# Antibody Fv design against TnpV protein

Target, TnpV protein: MTTIRLKRDNFPIYDREFSHIGKDSKPIYRPCVRVVSGETTEYYGHKLGIYRREHLTDKRRKWDYVLTDIATGRLICTAGRKIELLQAIEDNASVLKRYLDLAKGLHYAAMVEEFEKLKGATYAK

Starting Fv, with each chain numbered sequentially: VH: QVQLKESGPGILQPSQTLSLTCSFSGFSLSEPSEVVSWIRQPSGKGLEWLAHIWYDDVKYYNPSLKSRLKISKDTSNNQVFLKITSVDTADTATYYCVQLKEYYWGQGTSVTVSS VL: DIVLTQSPGSLAVSLGQRATISCRASESGSKKFDGFFHWYQQKPGQPPKLLIYRATNRASGIPDRFSGSGSRTDFTLTINPVEADDVATYYCQQVFPTSITFGAGTKLEIK

Predicted starting complex, target first:
């Protein structure tokens, strides 16, 4: 049995932010970087991050935990509780590994490059 | 350059076993993350996934056909095999092998199960 | 099991007009990870050709009149403007490490 080793860390994620109002009077959003506080780990050569996210649904405040690919900043999956997320990773280790391997097929290098550019723009401020 | 080519018997009789070979070049199925899939298409109809095999010999099958399917590989000769037992006319189709990492398709091989 | 519901089954569009094809993935509460969603074009006698990968990204050599949009369970392929070379059948696909699912296809014709 392999125990996942978590390290407290701050790390950037890929997110979206308001840009402007479009022609149909609806808001337009753009990619950006947001730094979150959470934990990081390495899993079969993939660097992963876990953070707690607050979001509003039906005018109620809700929390969930988000598993993130560090290289691209993108969401992999979520769970309501951290232990559920960690258990899902352990219980689905083979499937998660293959999911991450498929994710590195098409477009991954471009997603990494996009994320690096966004990080540079954010940190230059 | 990745290339895949399917080969098979062309025509069989019902109840026989269909044996297909995918021969490929430009990658090795011993390399991590590599996976080869089999997909079929009856004439004028849609695409149906059958099975795939990962570089580490882990296999997944379409559940509706699993009892009739066996996928295997010969890594040293860059080949993947698919067997379908107890064929009938519903197994008449073009069969493709696909390298999933970059989504390269073979040209397909036509199989007819004549009654 | 994941089912991809593709609509319409066939579509006739005038040259120079817009074609819109929809694909909806059934939601399964047991899936932990979103699948990878793709669009293919297939002409008679040929294998499917990748058009759009990961819902929105054009494959190499695909003209920008093809675009994909959507996320999670609802996806759209748009061809604008439609040209004669676009007469084909279009398939949506969702890929998981453990399985692959295809939509039933949409036959595009010029009217």
């Amino acid at each position: 049995m392999t125990t996942i080793r978590l390290k407290r860390d701050n790390f950037p994620i890929y997110d979206r932010e308001f840009s402007h109002i479009g022609k149909d009077s609806k808001p337009i959003y753009r990619p950006c970087v947001r730094v979150v506080s959470g934990e990081t780990t390495e899993y079969y050569g993939h660097k992963l991050g876990i953070y707690r996210r607050e979001h509003l649904t039906d005018k109620r405040r809700k929390w969930d935990y988000v598993l993130t690919d560090i290289a691209t900043g993108r969401l992999i999956c979520t769970a309501g509780r951290k232990i559920e997320l960690l258990q899902a990773i352990e219980d689905n280790a083979s499937v998660l590994k293959r999911y991450l391997d498929l994710a590195k097929g098409l477009h991954y290098a471009a997603m990494v490059e996009e994320f690096e550019k966004l990080k540079g723009a954010t940190y230059a401020k | 350059q990745v290339q895949l080519k399917e080969s098979g018997p062309g025509i069989l009789q019902p109840s026989q076993t269909l044996s297909l070979t995918c021969s490929f070049s430009g990658f090795s199925l011993s390399e991590p993350s590599e996976v080869v899939s089999w997909i079929r298409q009856p004439s004028g109809k849609g695409l149906e996934w059958l099975a795939h095999i990962w570089y580490d010999d882990v296999k997944y099958y379409n559940p509706s056909l699993k009892s009739r399917l066996k996928i295997s590989k010969d890594t040293s000769n860059n080949q993947v095999f698919l067997k379908i037992t107890s064929v009938d006319t519903a197994d008449t189709a073009t069969y493709y092998c696909v390298q999933l990492k970059e989504y390269y398709w073979g040209q397909g091989t036509s199989v007819t199960v004549s009654s | 099991d994941i089912v991809l519901t593709q609509s319409p089954g066939s579509l006739a569009v005038s040259l120079g007009q817009r074609a819109t094809i929809s694909c909806r993935a059934s939601e399964s509460g047991s899936k932990k990870f979103d699948g990878f969603f793709h669009w293919y074009q297939q002409k008679p006698g040929q294998p499917p050709k990748l058009l759009i990968y990961r819902a929105t990204n054009r494959a190499s050599g695909i003209p920008d009149r093809f675009s994909g949009s959507g996320s999670r369970t609802d996806f759209t392929l748009t061809i604008n403007p439609v040209e004669a070379d676009d007469v084909a059948t279009y398939y949506c696909q969702q890929v998981f490490p453990t399985s692959i699912t295809f939509g039933a296809g949409t036959k595009l014709e010029i009217k």

All structures and binding effects described here were inferred by computation, and none was measured.

## Light-chain loops facing target Tyr99

The first mutant changed light aspartate 34 to glutamate, and predicted binding stayed where it was. In CDR-L1, Asp34 had only grazed target Tyr99. Glu34 rested against target Leu75 and used its backbone to hydrogen-bond with target Ile76 and Tyr99. Elsewhere, heavy Ser33 lost its hydrogen bond to target Asp101, and light Tyr53 came away from target Leu106. The gains and losses may have cancelled. The starting design remained the parent, the best design so far and the basis for the next mutant.

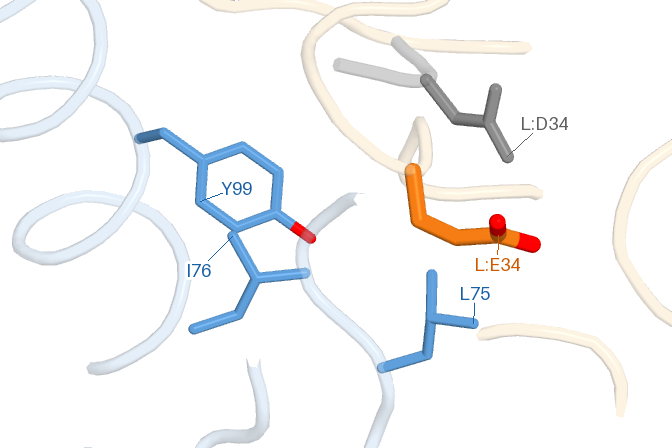
Light aspartate 34 to glutamate, with the old side chain in gray, the new one in orange, and target Leu75, Ile76 and Tyr99 in blue. In every panel, a dashed line is a polar contact in that particular model; the text goes by what most predictions agree on, which may be fewer bonds.

Carrying light phenylalanine 33 to arginine and light proline 97 to alanine, the binder formed a weaker predicted interaction than the parent. Phe33 of CDR-L1 had nestled among target Ile76, Cys77, Val95, Leu96 and Tyr99, while Pro97 of CDR-L3 lay against target Arg98, Tyr99 and Leu102. The mutant could not be placed reliably on the target. A charged arginine probably suited that hydrophobic patch poorly, and alanine offered less surface than proline, but their effects could not be separated. Neither swap was kept.

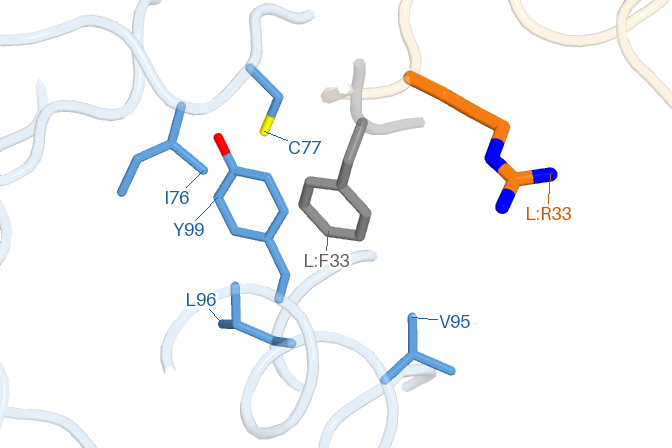
Light phenylalanine 33 to arginine, beside target Ile76, Cys77, Val95, Leu96 and Tyr99.

## CDR-H2 and target Lys97 and Arg98

As a variant of the parent, the mutant with heavy aspartate 56 to glutamate and light aspartate 34 to glycine was modelled as an about equally effective binder. Heavy Asp56 had formed a salt bridge with target Arg98, and the longer glutamate reached Lys97 as well. Light Gly34, like the aspartate before it, made only glancing contact. Light Pro97 traded target Leu102 for Val95. The extra salt bridge brought no evident benefit, perhaps because water competes well for charged groups, and the parent was retained.

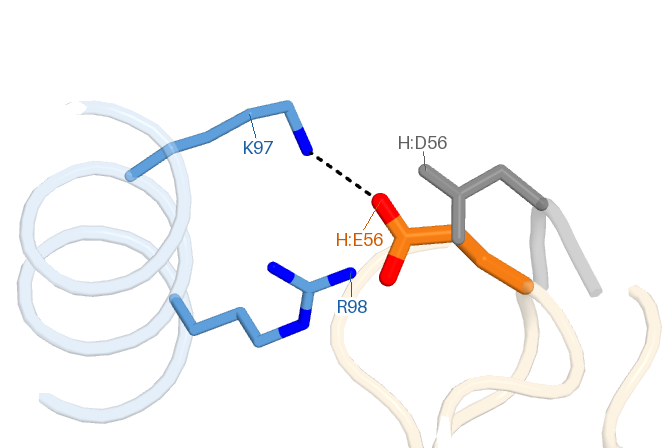
Heavy aspartate 56 to glutamate, with target Lys97 and Arg98.

With heavy aspartate 56 to leucine and heavy valine 58 to threonine, the binder was expected to bind far less tightly. Both original residues had held target Arg98, the aspartate by charge and the valine by packing. No trustworthy model of the new complex emerged. Leucine cannot form a salt bridge, which was a plausible cause, although the more polar threonine may also have contributed. Both swaps were dropped.

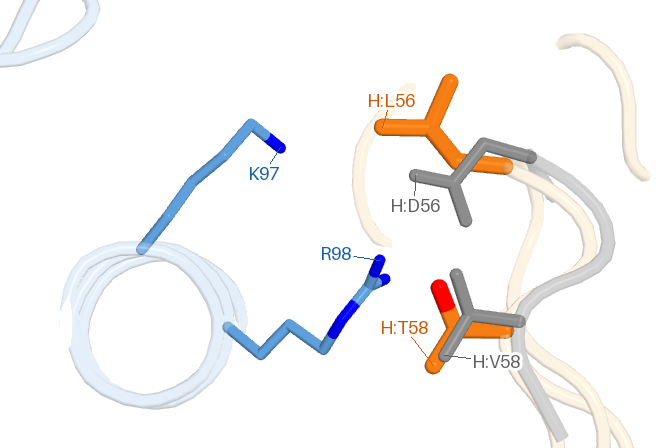
Heavy aspartate 56 to leucine and valine 58 to threonine, overlaid on the parent's pose near target Lys97 and Arg98.

## CDR-H1 and the light-chain loops

One would expect the mutant combining heavy serine 33 to glycine with light asparagine 57 to tyrosine to bind more tightly than the parent. In CDR-H1, Ser33 had hydrogen-bonded to target Asp101, which glycine scarcely reached. In CDR-L2, Asn57 had both touched and hydrogen-bonded to target His107, and tyrosine kept only the packing. Light Lys32 also gained contact with target Cys77. With two hydrogen bonds lost, the contacts did not readily explain the improvement, though the broad aromatic ring or glycine's backbone freedom may have helped. The pair went forward as the new parent.

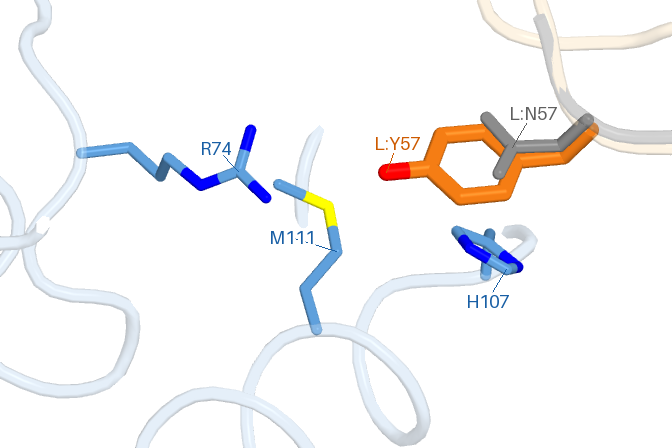
Light asparagine 57 to tyrosine, near target Arg74, His107 and Met111.

In terms of predicted binding, light phenylalanine 33 to glycine with light proline 97 to aspartate made the binder far inferior to the parent. The mutant had no dependable bound structure. Glycine removed the ring that had covered the target's hydrophobic patch, and aspartate introduced a charge where proline had met target Val95, Arg98, Tyr99 and Leu102. Together with the earlier arginine and alanine pair, this suggested that at least one of these positions needed its nonpolar side chain. The swaps were discarded.

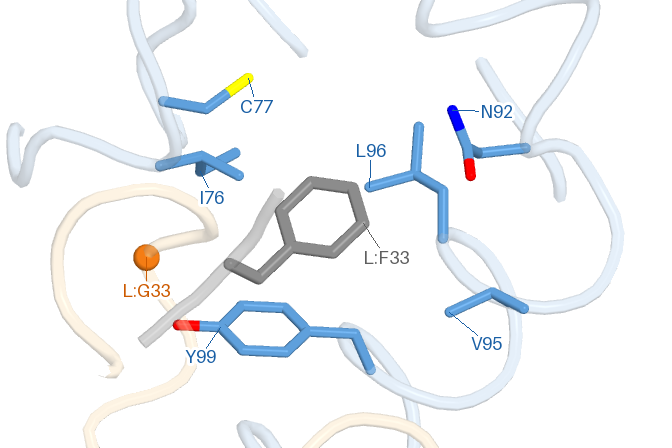
Light phenylalanine 33 to glycine, overlaid on the parent's pose among target Ile76, Cys77, Asn92, Val95, Leu96 and Tyr99.

## CDR-H3 and the light-chain aromatics

When it came to heavy glutamate 102 to aspartate, computed binding got better. This CDR-H3 residue had only brushed target Leu106, and the aspartate stayed similarly marginal beside Gly105 and Leu106. Its neighbours changed more. Heavy Leu100 gained contact with target Leu102, and heavy Lys101 settled against target Gly105 while losing a backbone hydrogen bond to Leu106. Shortening the side chain without changing its charge may have let the loop fit more comfortably. This mutant became the parent.

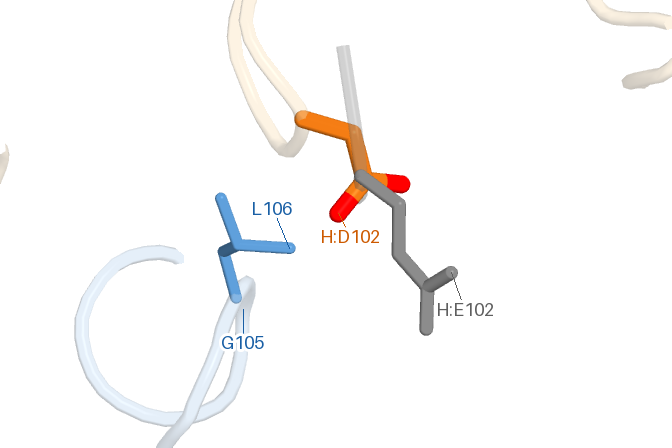
Heavy glutamate 102 to aspartate, beside target Gly105 and Leu106.

Carrying heavy aspartate 102 to asparagine and light tyrosine 57 to phenylalanine, the binder made a weaker modelled interaction than the parent. In this parent, light Tyr57 lay on target Met111 and hydrogen-bonded to Arg74 and Glu114. Phenylalanine touched target Met111 and Glu114 but lacked the hydroxyl for those bonds. Heavy Asn102 gained packing on target Leu106 and a hydrogen bond to its backbone. The missing hydroxyl was a likely cost, though the lost charge at heavy 102 could also have mattered. Neither swap was adopted.

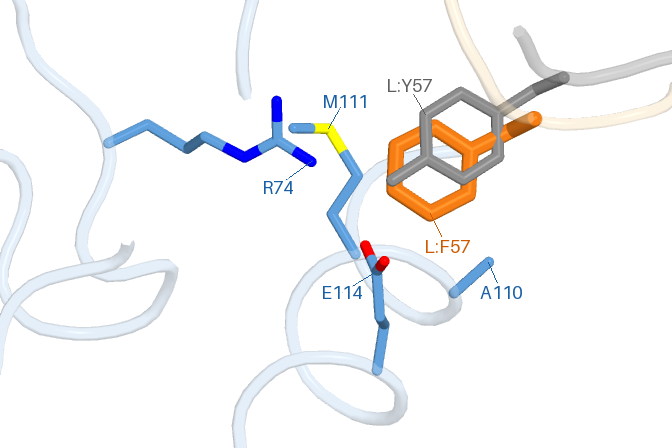
Light tyrosine 57 to phenylalanine, with target Arg74, Ala110, Met111 and Glu114.

As a single swap in the parent, light phenylalanine 36 to tryptophan gave a binder predicted to be about equally effective. Both rings at this CDR-L1 position lay against target Tyr99, Leu102 and Ala103, and tryptophan added a hydrogen bond to Tyr99. Light Lys32 and Tyr53 also picked up hydrogen bonds to the target backbone. The site apparently had room for a larger ring, but the added bonds yielded no clear advantage, so the parent stood.

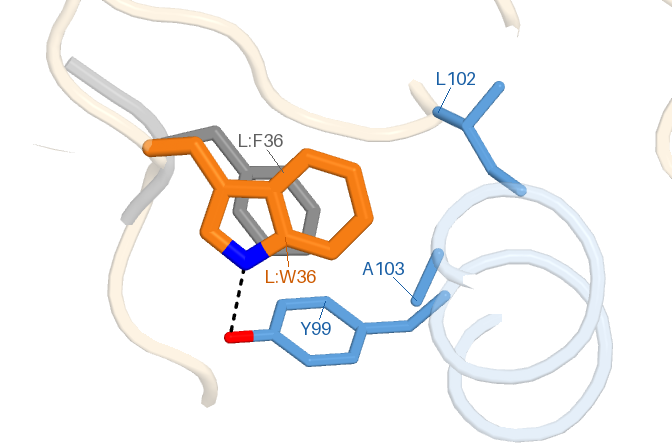
Light phenylalanine 36 to tryptophan, against target Tyr99, Leu102 and Ala103.

With heavy leucine 100 to isoleucine and light tyrosine 57 to tryptophan, the binder was expected to bind less tightly. Isoleucine, which branches nearer the backbone, largely lost the leucine's contact with target Leu102. Tryptophan spread over target Arg74, Ala110, Met111 and Glu114 but made neither of tyrosine's hydrogen bonds. Either swap could have been responsible, although both weaker mutants at light 57 had lost the same bonds. The pair was set aside.

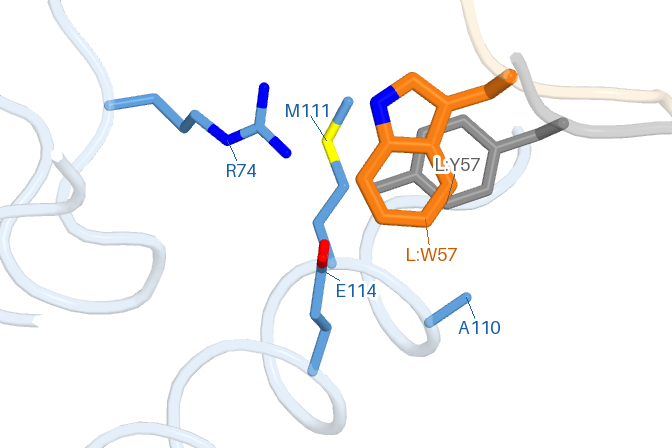
Light tyrosine 57 to tryptophan, among target Arg74, Ala110, Met111 and Glu114.

## Around target Arg98 and Leu102

One would expect the mutant with heavy tyrosine 60 to glutamate and light phenylalanine 36 to tryptophan to bind more tightly than the parent. Tyr60 of CDR-H2 had skimmed target Arg98, while Glu60 made no consistent contact. Light Trp36 repeated its earlier packing and hydrogen bond. Heavy Pro32, Tyr55 and Lys101 gained contacts with target Asp101, Arg98 and Leu102, respectively, while light Pro97 left Arg98.

Because the tryptophan alone had been neutral in the same parent, the gain appeared to require Glu60, by itself or in combination. Longer-range attraction to target Lys97 and Arg98 was one possible reason. Both swaps were carried forward.

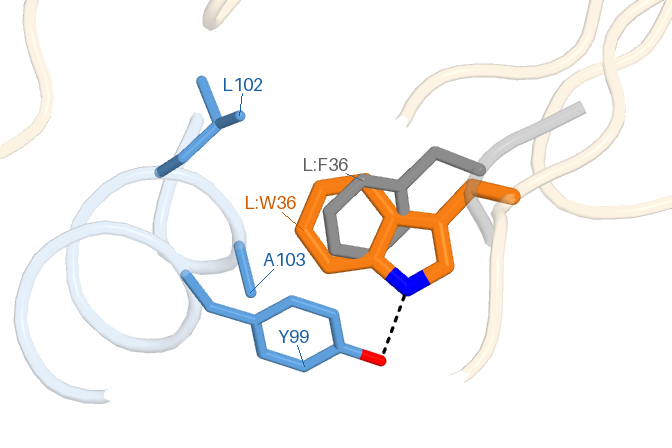
Light phenylalanine 36 to tryptophan in the paired mutant, with target Tyr99, Leu102 and Ala103.

In computed binding, heavy valine 35 to isoleucine with heavy valine 58 to isoleucine left the binder inferior to the parent. Heavy 35, in CDR-H1, still hardly reached target Leu102, and heavy 58 still leaned on target Arg98. These unchanged contacts did not explain the decline. Both valines stayed.

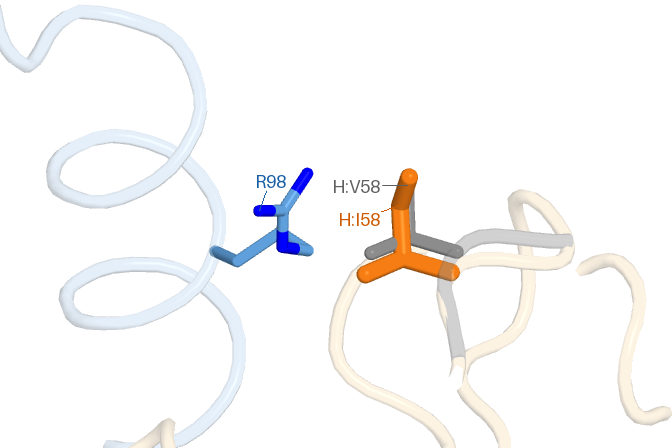
Heavy valine 58 to isoleucine, next to target Arg98.

## Around target Gly105, Leu106 and His107

When it came to light tyrosine 53 to serine, predicted binding stayed about where it was. This framework tyrosine had rested on target His107, and serine hydrogen-bonded to it instead. Nearby contacts reshuffled: heavy Tyr103 moved from target His107 to Leu106, heavy Lys101 regained its backbone bond to Leu106, and heavy Leu100 lost target Leu102. The ring seemed dispensable, perhaps because these changes balanced. The parent was kept.

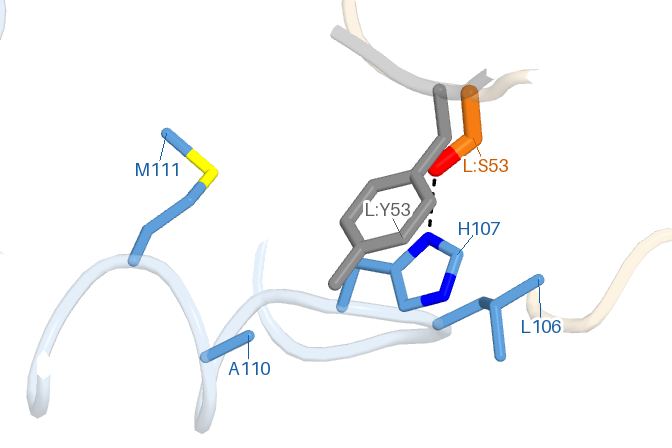
Light tyrosine 53 to serine, near target Leu106, His107, Ala110 and Met111.

Carrying heavy lysine 101 to glutamate, the binder formed a far weaker predicted interaction than the parent. The CDR-H3 lysine had lain against target Leu102 and Gly105, and glutamate kept only Gly105. Heavy Pro32, heavy Tyr55 and light Phe33 also lost contact with target Asp101, Arg98 and Ile76, respectively. The lysine had no salt bridge to lose, so the cost may have come from reduced packing, or from another negative charge beside heavy Asp102 unsettling the loop. The swap was rejected.

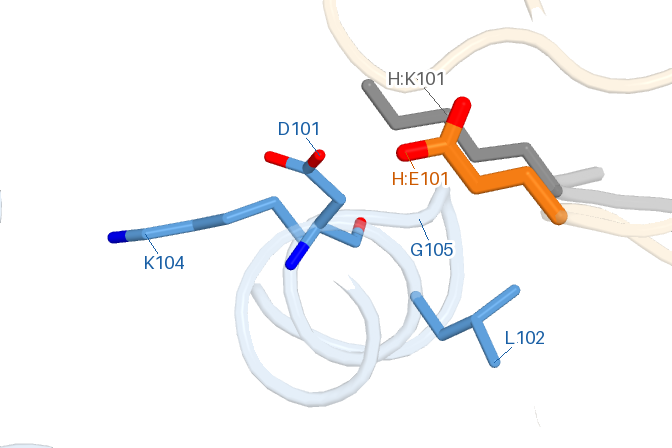
Heavy lysine 101 to glutamate, with target Asp101, Leu102, Lys104 and Gly105.

## The whole interface

The best design was predicted to bind far better than the start. It carried heavy serine 33 to glycine, tyrosine 60 to glutamate and glutamate 102 to aspartate, with light phenylalanine 36 to tryptophan and asparagine 57 to tyrosine.

Final Fv: VH: QVQLKESGPGILQPSQTLSLTCSFSGFSLSEPGEVVSWIRQPSGKGLEWLAHIWYDDVKEYNPSLKSRLKISKDTSNNQVFLKITSVDTADTATYYCVQLKDYYWGQGTSVTVSS VL: DIVLTQSPGSLAVSLGQRATISCRASESGSKKFDGWFHWYQQKPGQPPKLLIYRATYRASGIPDRFSGSGSRTDFTLTINPVEADDVATYYCQQVFPTSITFGAGTKLEIK

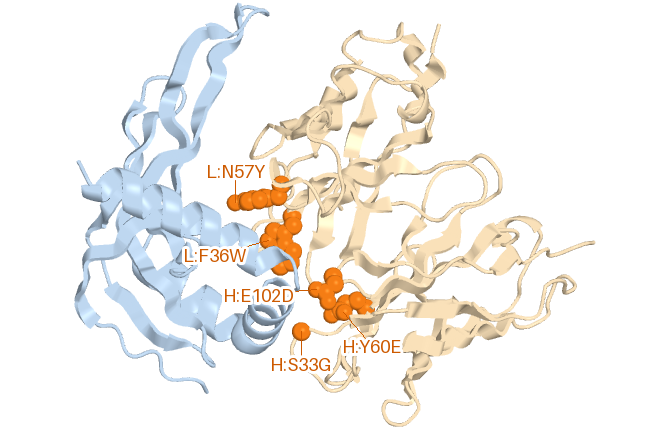
The final complex, with the target in pale blue, the binder in pale orange, and side chains that differ from the start as orange spheres.

On the light chain, the predictions favored nonpolar cover around target Tyr99: phenylalanine at 33, proline at 97, and phenylalanine or tryptophan at 36. At light 57 they favored tyrosine, whose ring met target Met111 while its hydroxyl reached Arg74 and Glu114. Light 34 and 53 tolerated the swaps tried.

On the heavy chain, they favored an acidic residue at 56 facing target Arg98, supported by Trp54, Tyr55 and Val58, with Glu60 nearby. In CDR-H3, the preferred set was Leu100 and Lys101 against target Leu102, followed by the short, acidic Asp102.

The clearest thing to avoid was glutamate at heavy 101. Paired swaps also argued against stripping or charging light 33 and 97, removing the acid at heavy 56, replacing light Tyr57 with other aromatics, or enlarging heavy Val35 and Val58 together. An extra hydrogen bond or salt bridge did not by itself signal tighter predicted binding.